Reading the interface of a minibinder for a TfoX domain protein

The starting design is a 91-residue minibinder that lays a three-stranded sheet against a mostly helical surface of its target, a TfoX domain-containing protein from Bacteroidota. All structures here are computed, and each effect on binding is a judgment drawn from a modelled interface, with nothing measured.

Target sequence: MMKMNELPNIGSELAKRLESAGFGTVESLKEAGSRQVFQALNAMDPSVCINTLYALEGAVRNIRWHSLSLEDKRDLNEFFKLVKSSTRVR

Starting binder: MKSVEEVRKELIEMAQEIKKEIELKYKGAEVSAVLYLSKRYNAFFLNIAIKLKNGKKPKVRAFTLKVEEKNYDSLEELREEFLKFIEEKLQ

The predicted pose of the binder on its target:
């Protein structure tokens, strides 16, 4: 079983936040995917930034986040904007 | 079969209904929803995050509903199943 601290991009502070949001295992993180997890983190702390979303996606894929393609980063940024503009159901 | 725009409207309504249901059952709950259409997966994704009061430390749970073309004519069943799953996980 892979430990949370063995994933790329996930430091101790982010790991604590993930546990608080209900994603305390690598399996739960990978099942949920970066977008679901990011939305939960944003609900806890609206100041969470785009780099966290990149870090989460890289972690799900077992890669460093700077290795994400430009297309992947663009898609994640579009989701990030939706989250920041849709903090309430409209 | 329903159009993409009809499904989008129904999913927005579904999100509003789920928000109301959760807020009625859980005093002080905050619900946020994001709906997006993924070209890569040819599917809508409805992401729901629920923040519950839990003493000093709020409890947050998040959920995703994937809606593919095969689901377009059964959205009411999906809503019922999704809400049941959410309520089960909030216990």
């Amino acid at each position: 079983m892979m430990k949370m601290n063995e994933l790329p991009n996930i430091g101790s502070e982010l790991a604590k936040r993930l546990e608080s949001a209900g994603f305390g295992t690598v399996e739960s993180l990978k099942e949920a995917g970066s977008r679901q997890v990011f939305q939960a983190l944003n609900a806890m702390d609206p100041s969470v930034c785009i780099n966290t979303l990149y870090a989460l996606e890289g972690a799900v894929r077992n890669i460093r986040w700077h290795s994400l393609s430009l297309e992947d980063k663009r898609d994640l940024n579009e989701f990030f904007k939706l989250v920041k503009s849709s903090t309430r159901v409209r | 079969m329903k159009s993409v725009e009809e499904v989008r409207k129904e999913l927005i309504e579904m999100a509003q209904e789920i928000k109301k249901e959760i807020e009625l059952k859980y005093k002080g709950a905050e619900v946020s929803a994001v709906l997006y259409l993924s070209k890569r997966y040819n599917a809508f994704f409805l992401n729901i995050a629920i923040k519950l009061k839990n003493g000093k430390k709020p409890k947050v749970r998040a959920f995703t509903l994937k809606v593919e073309e095969k689901n377009y004519d059964s959205l009411e069943e999906l809503r019922e199943e999704f809400l049941k799953f959410i309520e089960e996980k909030l216990q």

On the binder's first strand, S32 meets target T87, V34 rests against target F79, L82 and V83, and Y36 lies along target R35, F79 and L82. On the second strand, the backbone of N47 hydrogen bonds to target Q39, which A49 also touches. On the third, V60 covers target A40, A43 and M44, while A62 and T64 engage target Q36. Off the sheet, binder Q16 and K19 reach target V89, and binder R40 pairs with target D72.

Every edit is to the binder, and each mutant is made from and compared with the parent, meaning the best design at that point.

1. This mutant combines K to I at position 19 with R to G at position 40. K19, in the first helix, touches target V89, and the loop residue R40 forms a salt bridge with target D72 while sitting near the like charge of target R61. Predicted binding is much weaker, and the parent stays. The mutant has no reliable placement on the target. Removing a salt bridge or loosening the loop with glycine could contribute, but the two edits cannot be separated.

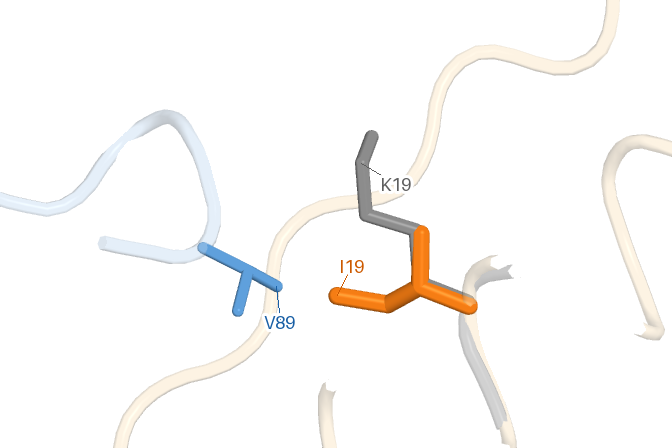
K to I at position 19, overlaid on the parent's pose near target V89, with the old side chain in gray, the new one in orange and target residues in blue. Only one of the repeated predictions is pictured each time, with dashes for its possible hydrogen bonds; a bond that most other predictions lack is treated as absent in the text.

2. The edit is A to Q at position 49, where the second-strand alanine sits against target Q39. It is predicted to weaken binding sharply and is dropped. No convincing complex emerges. A methyl group fits where sheet and helix come close, and glutamine may be too long or too polar for that spot.

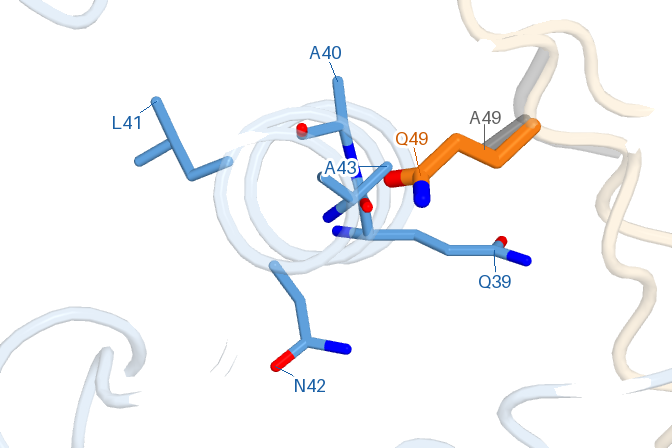
A to Q at position 49, overlaid on the parent's pose beside target Q39, A40 and A43.

3. Two edits come together, K to F at position 57 and A to T at position 62. K57, in a loop, only grazes target S20, while A62 touches target A40 and hydrogen bonds through its backbone to target Q36. Predicted binding is stronger, so both edits carry forward. F57 settles against target S20, and T62 contacts target Q36 and A40, with a hydrogen bond to Q36. Binder T64 loses its own bond to that glutamine, and binder R40 is no longer close to target R61. Both new side chains plausibly cover more surface, though neither can be credited alone.

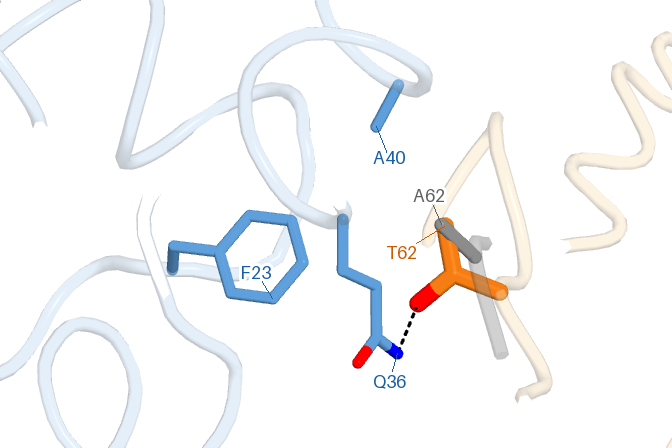
A to T at position 62, shown with target F23, Q36 and A40.

4. Here the edit is A to S at position 49, again replacing the methyl that touches target Q39. The mutant is predicted to bind far more weakly, and alanine stays. S49 still touches target Q39, but binder F57 comes away from target S20. Serine is barely larger than alanine, so bulk alone is a poor explanation. With glutamine also faring badly, a likelier reading is that this close-fitting site dislikes a polar group.

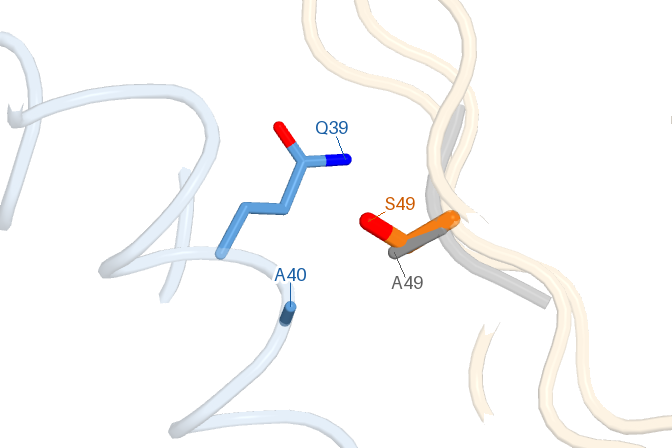
A to S at position 49, next to target Q39 and A40.

5. This mutant pairs S to N at position 32 with Y to I at position 36, both on the first strand. In this parent, S32 hydrogen bonds to target Q39 through side chain and backbone, and Y36 lies against target R35 and F79. The pair is predicted to weaken binding greatly and is not kept. The modelled binder finds no dependable position. Isoleucine lacks the flat ring that suits an arginine and a phenylalanine as neighbours, but the asparagine could be responsible too.

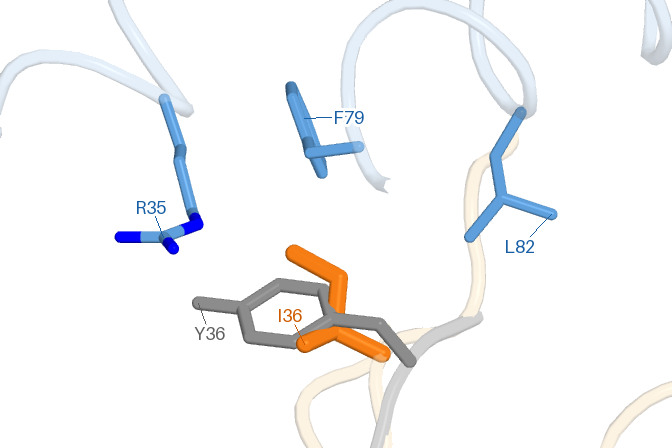
Y to I at position 36, overlaid on the parent's pose with target R35, F79 and L82.

6. The edit is T to S at position 64, on the third strand, where the threonine now only brushes target Q36. This is predicted to strengthen binding, and the mutant becomes the parent. S64 makes fuller contact with target Q36. Removing a methyl while keeping the hydroxyl probably lets the strand sit more closely against the glutamine.

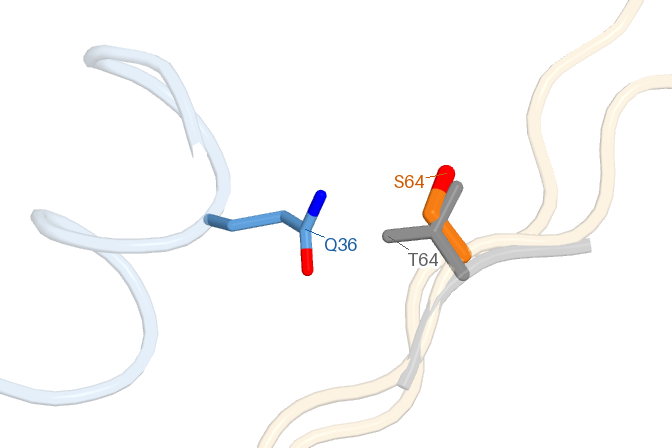
T to S at position 64, beside target Q36.

7. Next is P to S at position 58, a loop proline that rests on target G22. Predicted binding is essentially unchanged, so the parent is retained. S58 has no consistent contact with the target, which suggests that the proline's touch at this edge contributes little.

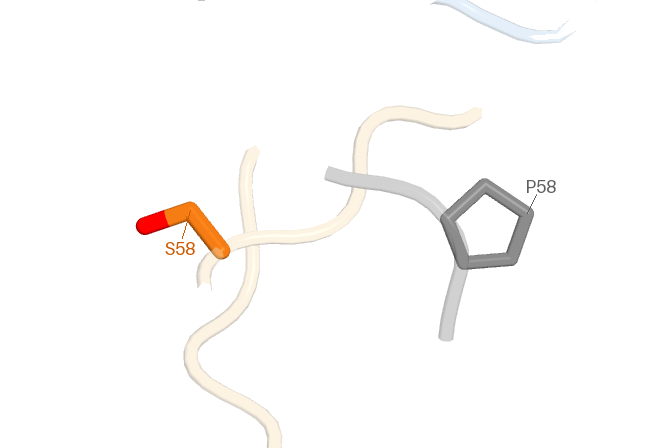
P to S at position 58, with the old binder overlaid on the new pose and no target residue near enough to draw.

8. The edit is Y to A at position 36, taking away the ring that lies against target R35 and F79. Predicted binding is much weaker, and the tyrosine stays. There is no trustworthy model of the bound mutant. Because this edit comes alone, it points directly to the tyrosine side chain, which probably supplies a broad surface for the target's arginine and aromatic ring. That also fits the isoleucine result in mutant 5.

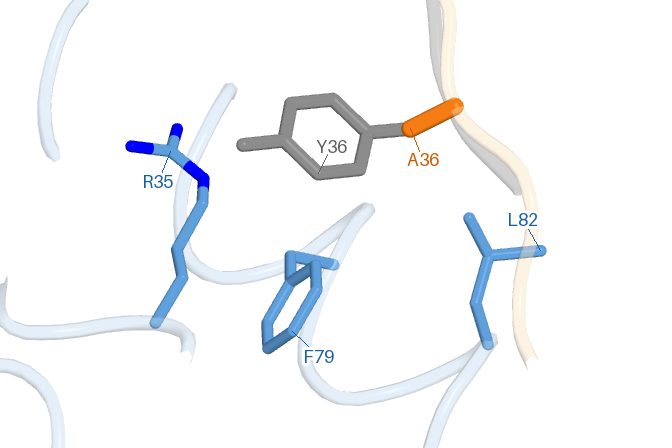
Y to A at position 36, overlaid on the parent's pose by target R35, F79 and L82.

9. This mutant has I to F at position 12 and S to Q at position 32. I12, in the first helix, makes no lasting target contact, and S32 hydrogen bonds to target Q39 and S86. Together the edits are predicted to strengthen binding, and both enter the parent. F12 also stays clear of the target. Q32 hydrogen bonds to target Q39 and to the backbone of target V83, and rests against that valine. Elsewhere, binder K51 gains a bond to the backbone of target A43 and binder F57 reaches target G22, while binder N47 loses its backbone bond to target Q39 and binder V60 leaves target M44. Glutamine's reach is an appealing explanation, but F12 could be acting through the binder's fold.

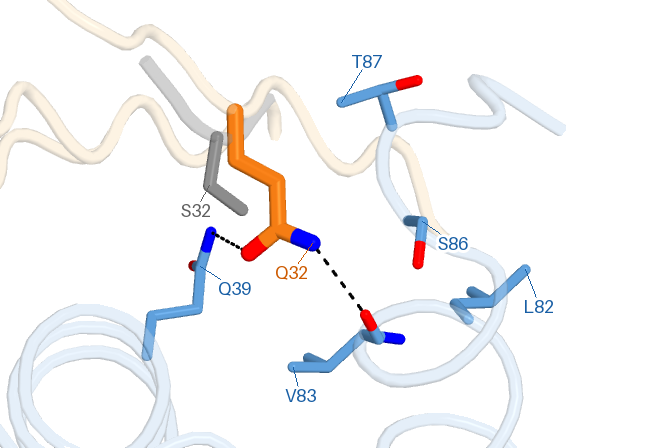
S to Q at position 32, among target Q39, L82, V83, S86 and T87.

10. The edits are V to D at position 34 and L to A at position 35. V34 nestles among target Q39, F79, L82 and V83, whereas L35 just skims target L82. Predicted binding is far weaker, and neither edit is kept. The binder's placement becomes uncertain. Burying a carboxylate in a largely nonpolar patch should be costly, although trimming the leucine might also unsettle the binder itself.

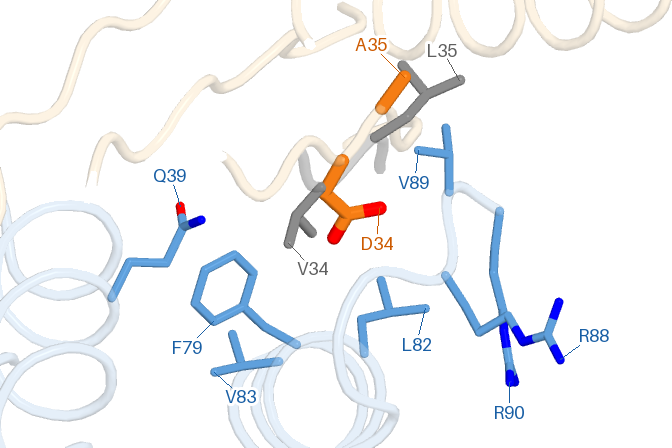
V to D at position 34 and L to A at position 35, overlaid on the parent's pose near target Q39, F79, L82 and V83.

11. Here V to N at position 34 comes with T to V at position 62. V34 occupies that same patch around target F79, L82 and V83, and T62 contacts target Q36 and A40. The combination is predicted to weaken binding severely, so the parent stands. No credible bound arrangement appears. Mutants 10 and 11 both put a polar group at position 34, suggesting a need for nonpolar contact there, but each carries a second edit, in this case one that removes a hydroxyl.

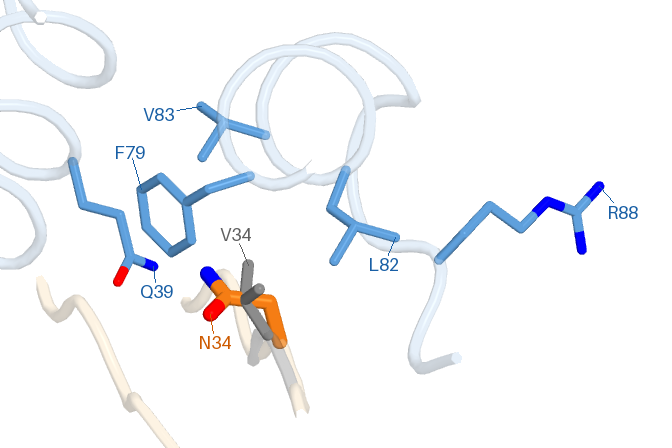
V to N at position 34, overlaid on the parent's pose near target Q39, F79, L82 and V83.

12. The edit is K to S at position 19, where the lysine no longer has a regular target contact. It makes no real difference to predicted binding and is not adopted. S19 likewise stays off the target, while binder Q32 gains a backbone bond to target Q39 and binder N47 loses its bond to that residue. In this parent, position 19 appears to lie outside the working interface.

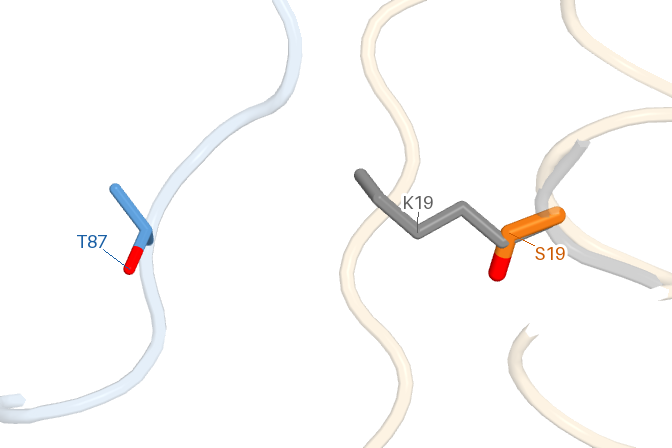
K to S at position 19, shown with target T87.

13. This mutant carries Q to K at position 32, replacing the glutamine that links target Q39 to target V83. Predicted binding is much weaker, and glutamine remains. K32 only skirts target Q39 and S86. Binder F57 loses target S20 and G22, and binder S64 loses target Q36, although binder N47 and V60 recover their earlier contacts with target Q39 and M44. Lysine can donate hydrogen bonds but cannot accept them as an amide does, and the distant losses suggest that the whole sheet shifts.

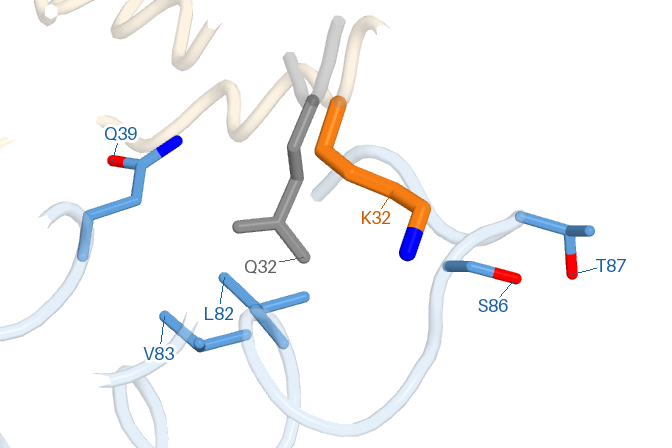
Q to K at position 32, with target Q39, V83 and S86 among the surrounding residues.

14. The edit is R to H at position 40. In this parent the arginine forms a salt bridge with target E57 and again lies near target R61. Predicted binding stays about level, and the parent is kept. H40 has no persistent target contact, and binder Q32 gains a backbone bond to target Q39. The attraction and repulsion may roughly cancel, or both may be too exposed to matter. Either way, lost charge alone looks a doubtful explanation for mutant 1, though its parent was different.

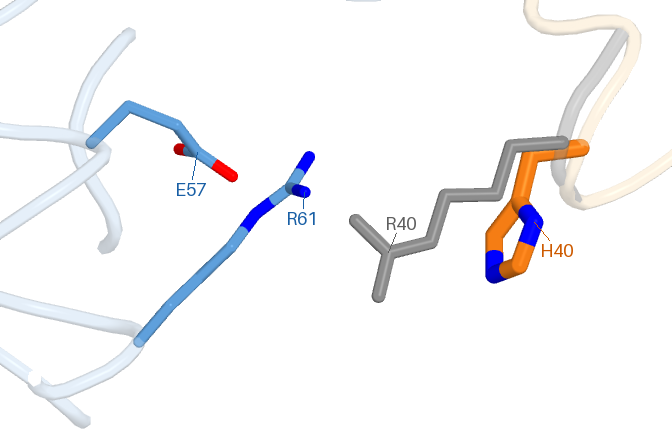
R to H at position 40, near target E57 and R61.

15. The edit is Q to D at position 32, again changing the link between target Q39 and V83. It is predicted to weaken binding and is set aside. D32 hydrogen bonds to target Q39 through side chain and backbone, and binder N47 regains its backbone bond there, but the contacts with target V83 are gone. Aspartate is shorter and cannot donate to a backbone carbonyl. Along with the lysine result, this suggests that a long, neutral amide suits the site.

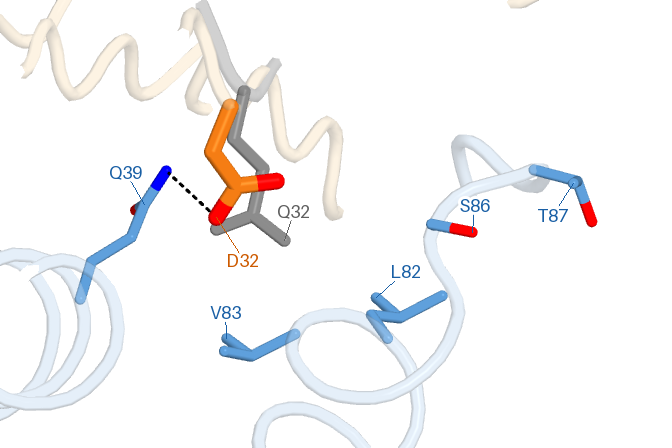
Q to D at position 32, with target Q39, V83 and their neighbours.

16. This mutant combines N to H at position 47 with T to H at position 62. N47 hydrogen bonds to target Q39, and T62 sits against target Q36 and A40. Predicted binding is far weaker, so the parent is unchanged. H47 touches target Q36 and bonds to target Q39 through its backbone, while H62 meets target F23 and hydrogen bonds to target Q36. Binder F57 picks up target E19. Binder Q32 gains a touch on target A43 and a backbone bond to target Q39, but loses its side-chain bond to Q39 and its hold on target V83. The rings may displace the sheet, and their separate effects are unknown.

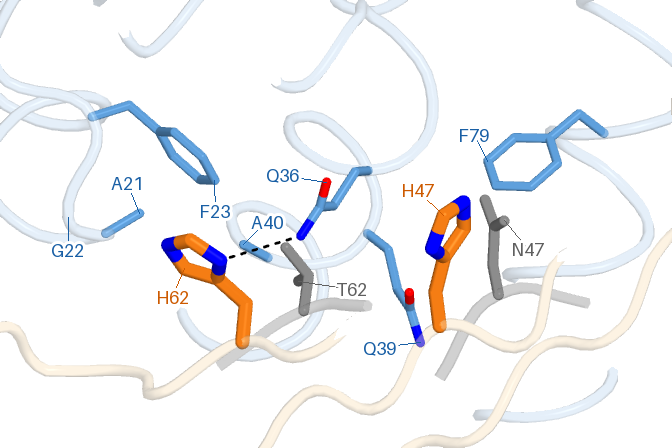
N to H at position 47 and T to H at position 62, around target F23, Q36, Q39 and A40.

The best design overall is mutant 9. It carries I to F at position 12, S to Q at position 32, K to F at position 57, A to T at position 62 and T to S at position 64. Its interface is modelled with confidence, and its predicted binding is much stronger than that of the starting design.

Final binder: MKSVEEVRKELFEMAQEIKKEIELKYKGAEVQAVLYLSKRYNAFFLNIAIKLKNGKFPKVRTFSLKVEEKNYDSLEELREEFLKFIEEKLQ

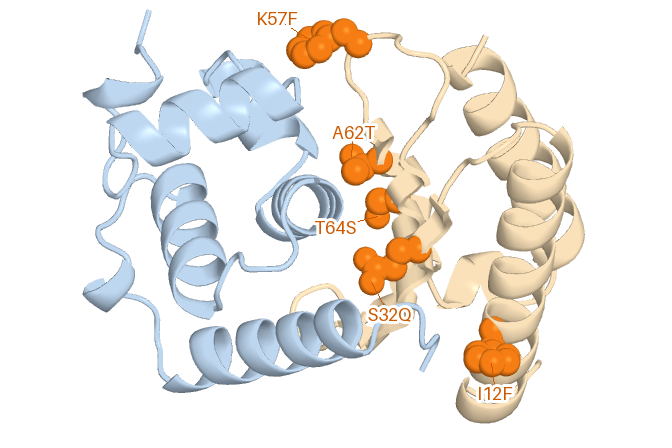
The whole final complex, with the target in pale blue, the binder in pale orange and the side chains that differ from the start as orange spheres.

For this target, the predictions favor a sheet fitted closely around target Q36 and Q39 and extending onto the nonpolar patch at target F79, L82 and V83. The clearest preferences in the binder are tyrosine at 36 against target R35 and F79, alanine at 49 against target Q39, glutamine at 32 spanning target Q39 and V83, and serine over threonine at 64 beside target Q36. Nonpolar valine at 34, threonine at 62 and phenylalanine at 57 are also favored, though only on evidence from paired edits. Binder positions 19, 40 and 58 each tolerate the lone substitution tried there. The things to avoid are a charge at 32, a polar side chain at 49, loss of the ring at 36 and, less certainly, a polar group at 34 or histidines at 47 and 62 together.